Side-chain replacements in a minibinder against a Streptomyces DUF5753 domain-containing protein

The starting design is a helical minibinder of 91 residues that rests on its target, a DUF5753 domain-containing protein from Streptomyces, mainly through its first and last helices. All structures and outcomes described here are computed, from predicted complexes assessed at the interface, and none is measured.

Target sequence: MFRLAGGARTCGGCLIPGLLQTEEYAKEVFGMPGGTVNVEALLELRLERQDRIVRANGPEFFFVLDEAAIRRIVGSAQIMKNQYEKLLTLNEMENVTIKVAPFTAGLYRQFRSPYVLFQFPEEDEDLVAYLEKPDGQVLLSERSPFTGMDAKDPSDCLDDFWFVEKQVALDLTEEFLMRGLQ

Starting design: MFGGLSPKKAEAQLLLILSSDNPVAALAAIFQEAAAESGEDLSSEEALEKQREFFSNEDDEEAQSFLKALENNFSPEEIQKFVDVLKKIVK

Predicted structure:
Amino acid sequence: MFRLAGGARTCGGCLIPGLLQTEEYAKEVFGMPGGTVNVEALLELRLERQDRIVRANGPEFFFVLDEAAIRRIVGSAQIMKNQYEKLLTLNEMENVTIKVAPFTAGLYRQFRSPYVLFQFPEEDEDLVAYLEKPDGQVLLSERSPFTGMDAKDPSDCLDDFWFVEKQVALDLTEEFLMRGLQ
Amino acid sequence: MFGGLSPKKAEAQLLLILSSDNPVAALAAIFQEAAAESGEDLSSEEALEKQREFFSNEDDEEAQSFLKALENNFSPEEIQKFVDVLKKIVK
């Protein structure tokens, strides 16, 4: 059985995280100039799996979204409104927490390096981290920096996540989401 | 490359690919990490070539090991659908 001991934690980025995207939003993202050529296949794969991963009584998920991801209009205002409704619905789940790092928080520690953390119930510290970079994502392990440059130890990313989630991020509200659409 | 891959790490990699806005880049990063763990430093271009080779050979033992690690949580039909999509997106 697949399980995430603390679930997945996402921080930062300029787009709504893929696990939280509506079909319409994802279609716009995959169809960007310079993007992949097989949008329909990618949509089918993502949507079929999304509901099995993010579900009631499933793993815990923690998302800290940058306000930029909320304010950037992907596709249309109606697509964004439907996307916001999905965020609010998912945030009502006991195992899903969605927060926002607002523009007024300024630059936070990992602003330039969005990441996703997976935590597993093996040996308590078995973390897998991915950095979201403009040209790709970088896999990190707890003991083996992946790229050798500004690579981060997954435990450093976990410490950063809790700092941002506790000290920077605000609870998600409908008022905050809708502010930019009107 | 994937001969020592734990089932849990394989599942996290699959989830990352499925949730990524750029699955081709996510998969290339996975190949870079796997190579680095065995002492090889791949560029982004080298990682992309490795992933194309990985999916072009149906009898590849490393590919079969990766798919085997997924069977704990996914049906054969789900795994085949994943493989078919990955073959389409790696070029």

In the binder's first helix, A12, L15 and L16 cover a largely aromatic patch formed by the target's F118, F120, Y130 and I53, while L18 lies against target L45 and R49. The last helix runs along target residues 38 to 52, setting F82, V85 and I89 against leucines and E78 and K81 against opposite charges. Each design is made from, and compared with, the best one so far, called the template.

With L18Q+L27E+N73V, predicted binding is essentially unaffected. The binder's Q18 does what the leucine did, lying against target L45 and R49 and keeping a main-chain hydrogen bond to target R46. Position 27 has no steady contact as either residue, and position 73 only grazes the target's N-terminus. The interface chemistry changes little, and the starting design remains the template.

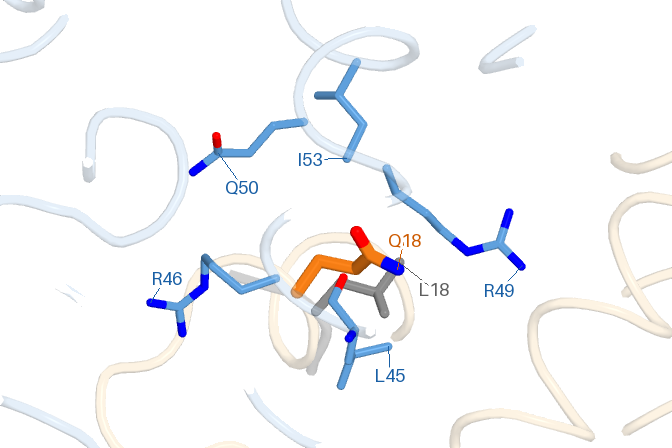
L18Q, with the old side chain in gray, the new one in orange and target residues, including L45, R46 and R49, in blue. These views use one predicted model apiece and draw its polar contacts as dashes; the text counts only contacts that most of the models share.

Predicted affinity after L18Q+F74Y+K88R stands above that of the template. This time the binder's Q18 hydrogen-bonds to the backbone of target L45, R46 and E48. Y74 keeps the phenylalanine's contact with target R49 and adds a hydrogen bond, while R88 leaves target N38 to lie on A41 and form a salt bridge with E44. The new polar links plausibly account for the gain, although L18Q brought none in its earlier company. All three replacements enter the template.

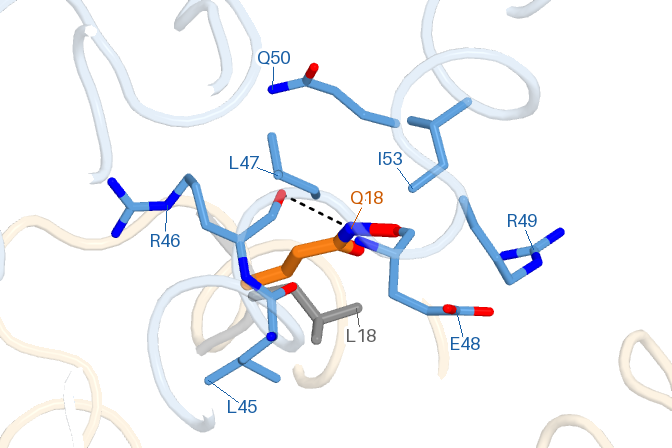
L18Q beside target L45, R46, E48 and R49.

If the binder is edited by D21G+E33L+K81R, it is expected to bind less strongly. The binder's D21 lay on target L15, close to the like charge of E132; glycine removes the repulsion but also the packing, and merely brushes target R46. L33 gains a contact with target L139, and R81 keeps the salt bridge to target E48 without the lysine's packing. Lost packing or a more flexible loop may be responsible. The template is retained.

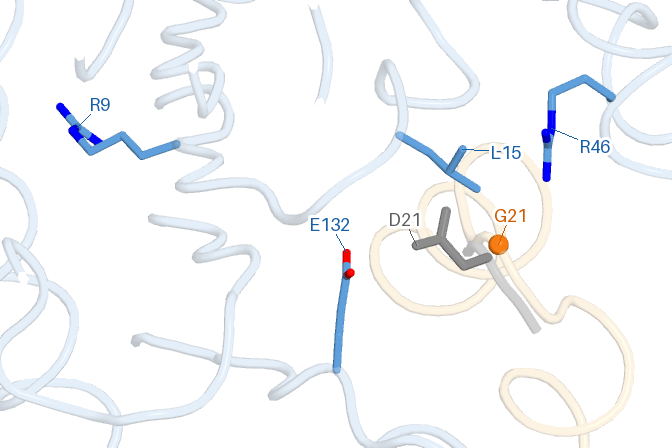
D21G with target L15, R46 and E132.

If A36L+E37Q is introduced, modelled binding stays about the same. Neither position in the binder's second helix touches the target steadily before or after, so the added bulk and the removed charge seem to have nothing to act on. The replacements are not kept.

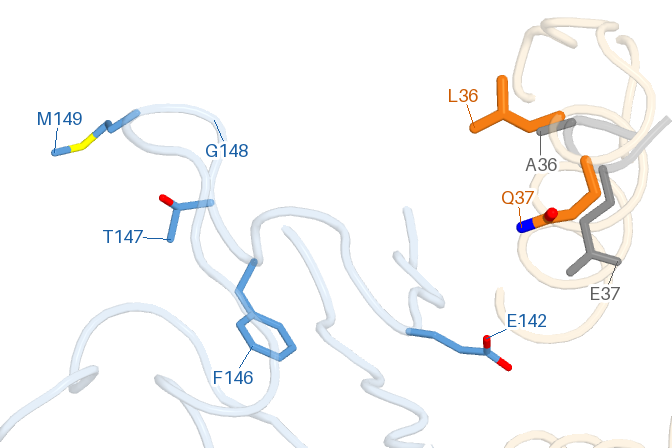
A36L+E37Q with target E142, F146 and T147.

When Q13V+S44T+R88Y is applied, predicted binding weakens. The binder's Y88 cannot reproduce the arginine's salt bridge to target E44, and it leaves A41 for a marginal approach to V37 and N38. V13 gives up a faint contact with target Y130, and position 44 stays out of the interface. The binder also shifts, and Q18 loses its bond to the target's E48 backbone. Removing a positive charge from beside an acidic surface is a likely contributor, and the template stands.

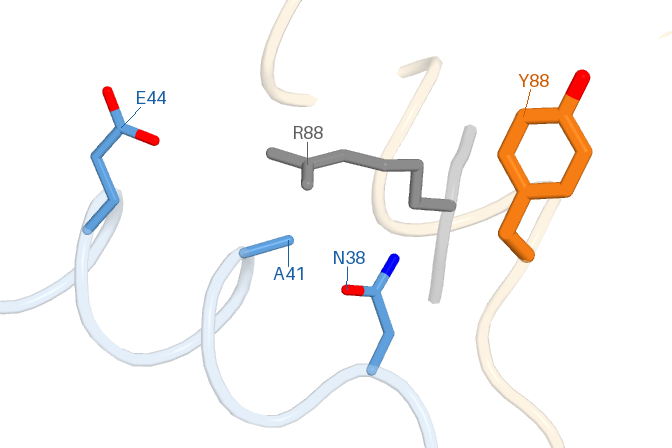
R88Y with target N38, A41 and E44.

For K9L+Q18F, the computed verdict is a loss. The binder's L9 finds target V128, but F18, lying on target L45 and R49, has no amide with which to bond to the target's backbone, and the pose moves. Its contacts resemble those of the original leucine, suggesting that hydrophobic bulk does not make up for the bonds glutamine can form in this template. Neither replacement is kept.

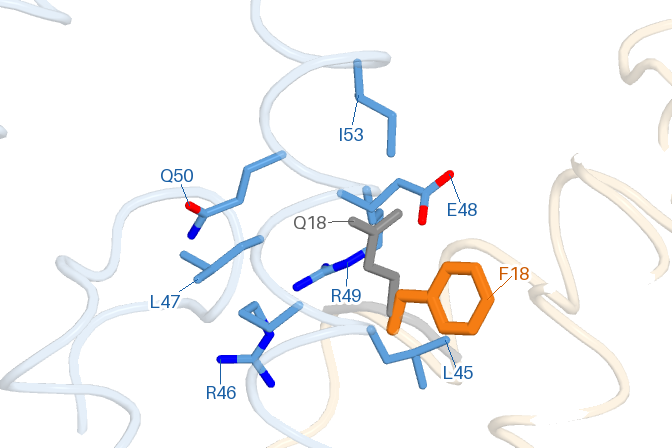
Q18F with target L45, R46, E48 and R49.

Under L15R+R88K, predicted binding suffers. The binder's R15 still lies on target I53 and F118 and adds a hydrogen bond to the backbone of G6. K88 retains the contacts with target A41 and E44 and gains a main-chain bond to N38. The contacts alone do not explain the decline, though placing a charge in a hydrophobic site may be costly. The template is unchanged.

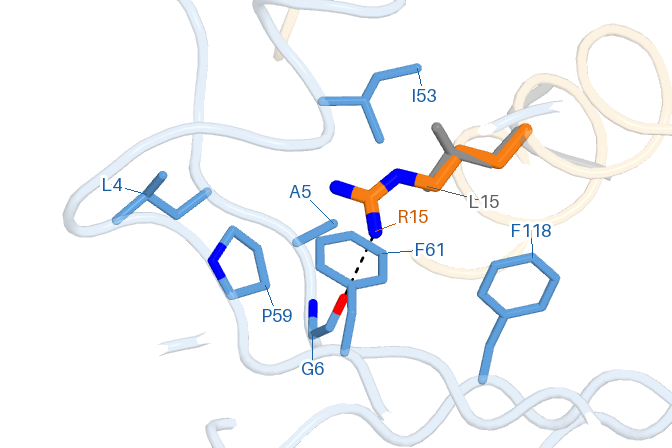
L15R with target G6, I53 and F118.

After K8R+V85I, computed affinity exceeds that of the template. The binder's R8 stays on target F120 but lacks the lysine's salt bridge to E122. I85 meets target E44 and L45 as valine did, and Q18 picks up packing against target L45. An extra methyl group may fill the space between the helices better, and arginine's flat end suits an aromatic ring, but the two effects cannot be separated. Both replacements are carried forward.

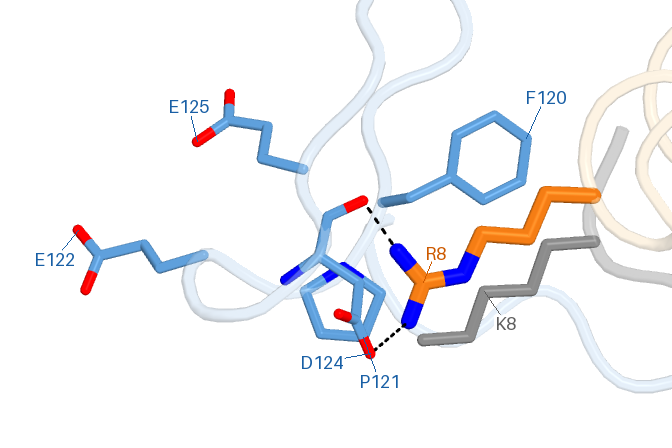
K8R with target F120 and E122.

Edited by E33F+K81E, the binder is predicted to hold the target less strongly. At binder position 33, phenylalanine trades contact with target L140 for L139. At position 81, the lysine's packing and salt bridge with target E48 give way to two negative charges side by side. That repulsion is the most natural explanation, and the design is set aside.

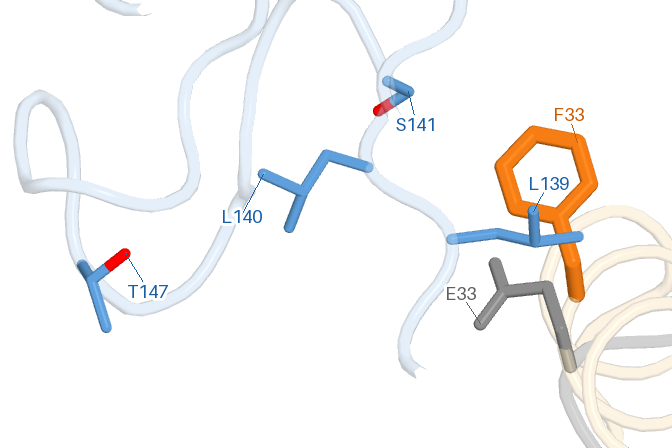
E33F with target L139 and L140.

Once S19N+K81R is introduced, predicted binding improves. The binder's N19 preserves the serine's main-chain bond with target G18 and its contact with L19, and adds hydrogen bonds to the backbone of both, which the longer amide side chain can reach. R81 packs and pairs with target E48 just as lysine did, and I85 now touches that glutamate too. The clearer chemical change is at position 19, which makes it the likelier source of the gain. This design becomes the template.

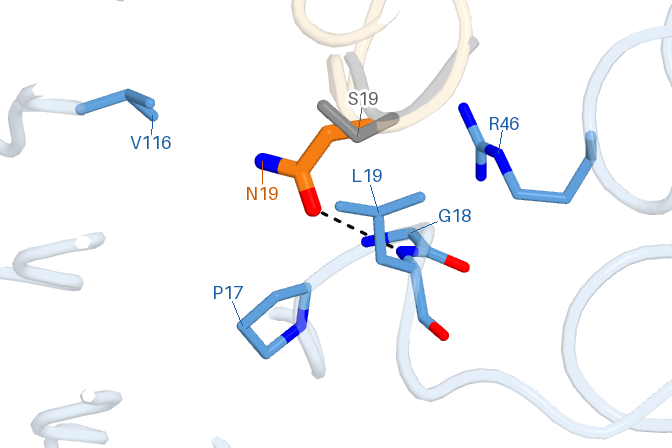
S19N with target G18 and L19.

With N19S+R88K applied, the modelled interaction weakens. The binder's S19 still touches target G18 and L19 but makes none of the asparagine's hydrogen bonds, while K88 matches the arginine's contacts with target A41 and E44. This supports a role for the amide at position 19, although R88K also appeared in an earlier weaker design and may share the cost. N19 and R88 stay.

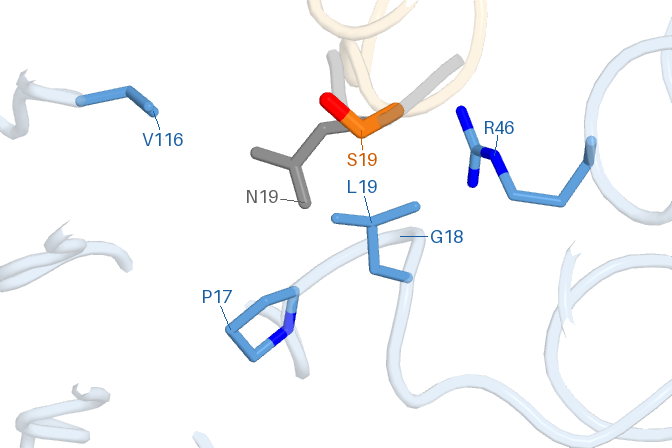
N19S with target G18, L19 and R46.

The predicted verdict on L42V+F82D is a loss. Binder position 42 makes no steady contact either way. F82 lay across target E48 and R49; aspartate forms a salt bridge with the arginine but gives up the ring's packing and sits near the glutamate's like charge. The binder's E78 also loses its own bridge to target R49, so the new pairing seems only to displace an existing one. The template is retained.

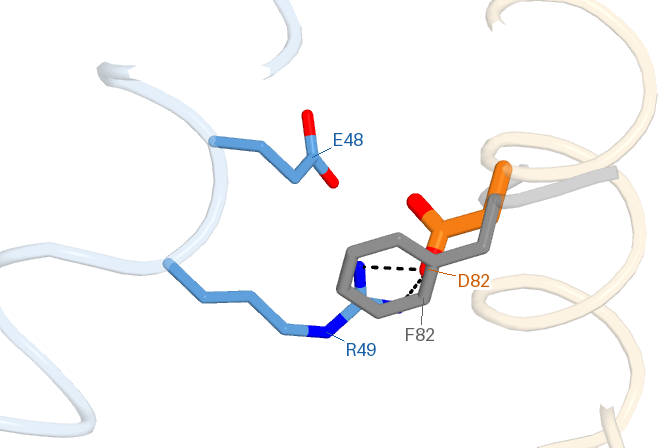
F82D with target E48 and R49.

In the case of A29V+E33D+I85V, computed binding suffers. The binder's V29 touches target V138 as alanine did, whereas the shorter D33 leaves target L140 and only skims P145 and T147. V85 keeps target E44 and L45 but no longer reaches E48, with which F82 and Q18 also lose contact. The result agrees with a preference for isoleucine at position 85, without isolating it. None of these replacements is kept.

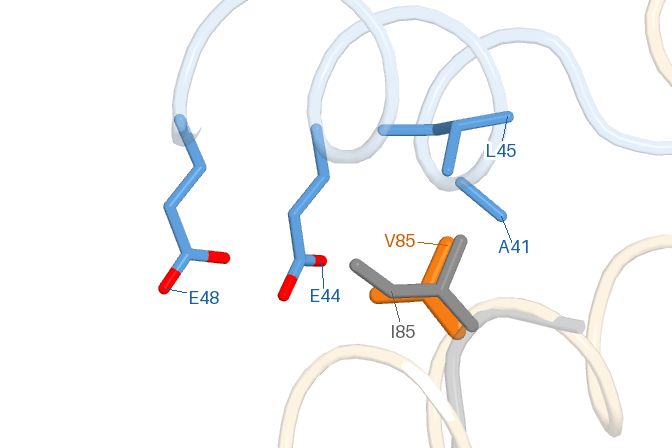
I85V with target E44, L45 and E48.

Affinity after N73V+F82Y is predicted to lie above the template's. Binder position 73 has no steady target contact before or after. Y82 keeps the ring against target E48 and R49 and extends to L45, while L16 gains packing on target V116 and F118. Since N73V was earlier part of a neutral design, the tyrosine is the more probable cause, its ring and hydroxyl suiting a partly hydrophobic, partly charged surface. Both replacements join the template.

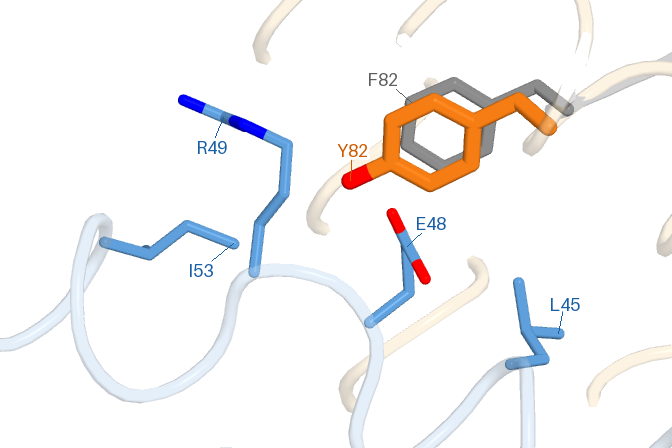
F82Y with target L45, E48 and R49.

If the binder carries Q13F+V24E+L27E, it is expected to bind far less strongly. Its F13 reaches target L140, E24 swaps a faint contact with target L42 for one with T36, and E27 stays out of contact. Meanwhile L16 loses target V116 and P23 loses target L45. These modest changes hardly explain so large a drop; the bulky ring or the new charges may disturb the packing of the binder's own helices. The template stands.

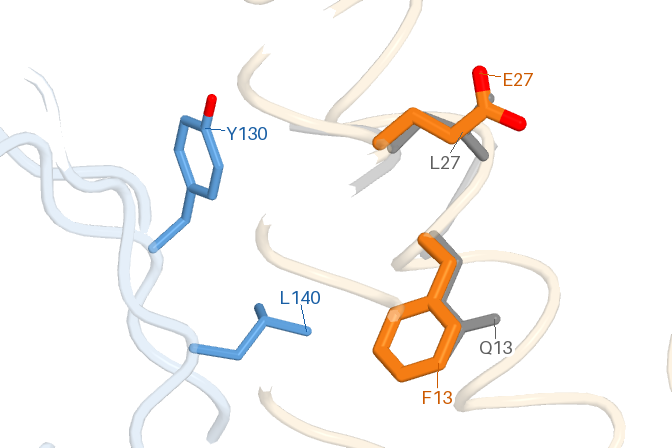
Q13F+L27E with target Y130 and L140.

If Q13F+D21G is introduced, predicted binding weakens greatly. The binder's F13 now lies on target L139, G21 again gives up the packing on target L15, and P23 loses target F30. Both designs containing F13 fall sharply despite its new hydrophobic contact, which casts suspicion on it, though D21G has also accompanied a loss before. The design is set aside.

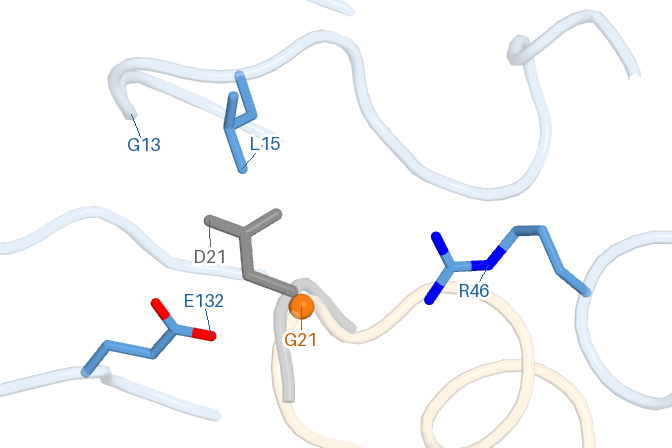
D21G with target L15, R46 and E132.

When V24E+A26T is applied, modelled binding falls sharply. The binder's E24 has no steady contact, and T26, like the alanine, only skirts the target's strand around Q137. D21 gains a salt bridge to target R46, but N19 loses its main-chain bond with target G18 and P23 leaves target F30. V24E has now appeared in two large losses, so a charge there may unsettle the neighbouring loop and helix. The template is unchanged.

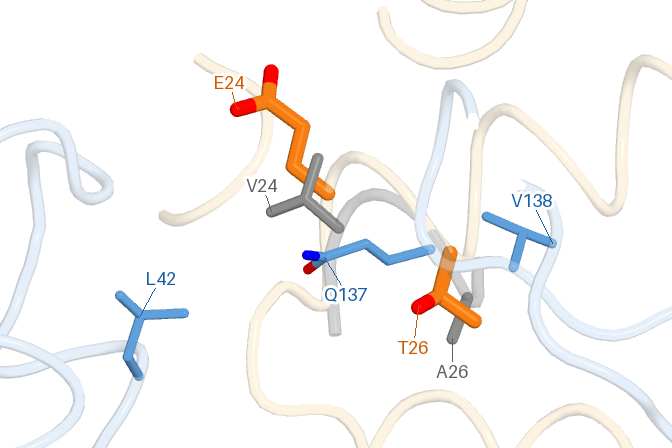
V24E+A26T with target L42, Q137 and V138.

The best design overall is the one completed by N73V+F82Y, which differs from the start by K8R+L18Q+S19N+N73V+F74Y+K81R+F82Y+V85I+K88R. It is predicted to bind far better than the starting design, and its interface is modelled with confidence.

Final design: MFGGLSPRKAEAQLLLIQNSDNPVAALAAIFQEAAAESGEDLSSEEALEKQREFFSNEDDEEAQSFLKALENVYSPEEIQRYVDILKRIVK

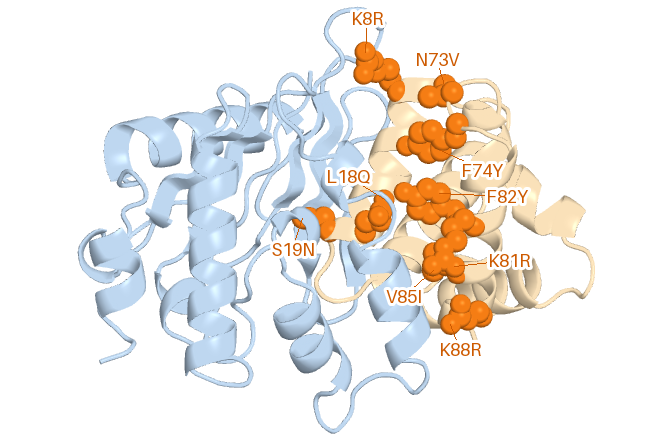
The final complex, with the target in pale blue, the binder in pale orange and side chains that differ from the start as orange spheres.

The predictions favor a binder that covers the target's F118 patch with hydrophobic side chains at positions 12, 15 and 16, and offers amides at 18 and 19 to the target's backbone around L45 to E48 and at G18 and L19. Along the target's helical face, they favor tyrosines at binder positions 74 and 82 against R49, isoleucine at 85 against L45, and positive residues at 81 and 88, arginines in the best design, opposite E48 and E44. Because the replacements came in groups, each preference is an inference. The same predictions argue against acids at binder positions 81 and 82, a charge at 15 or 24, aromatic rings at 13, 18 or 88, and glycine at 21.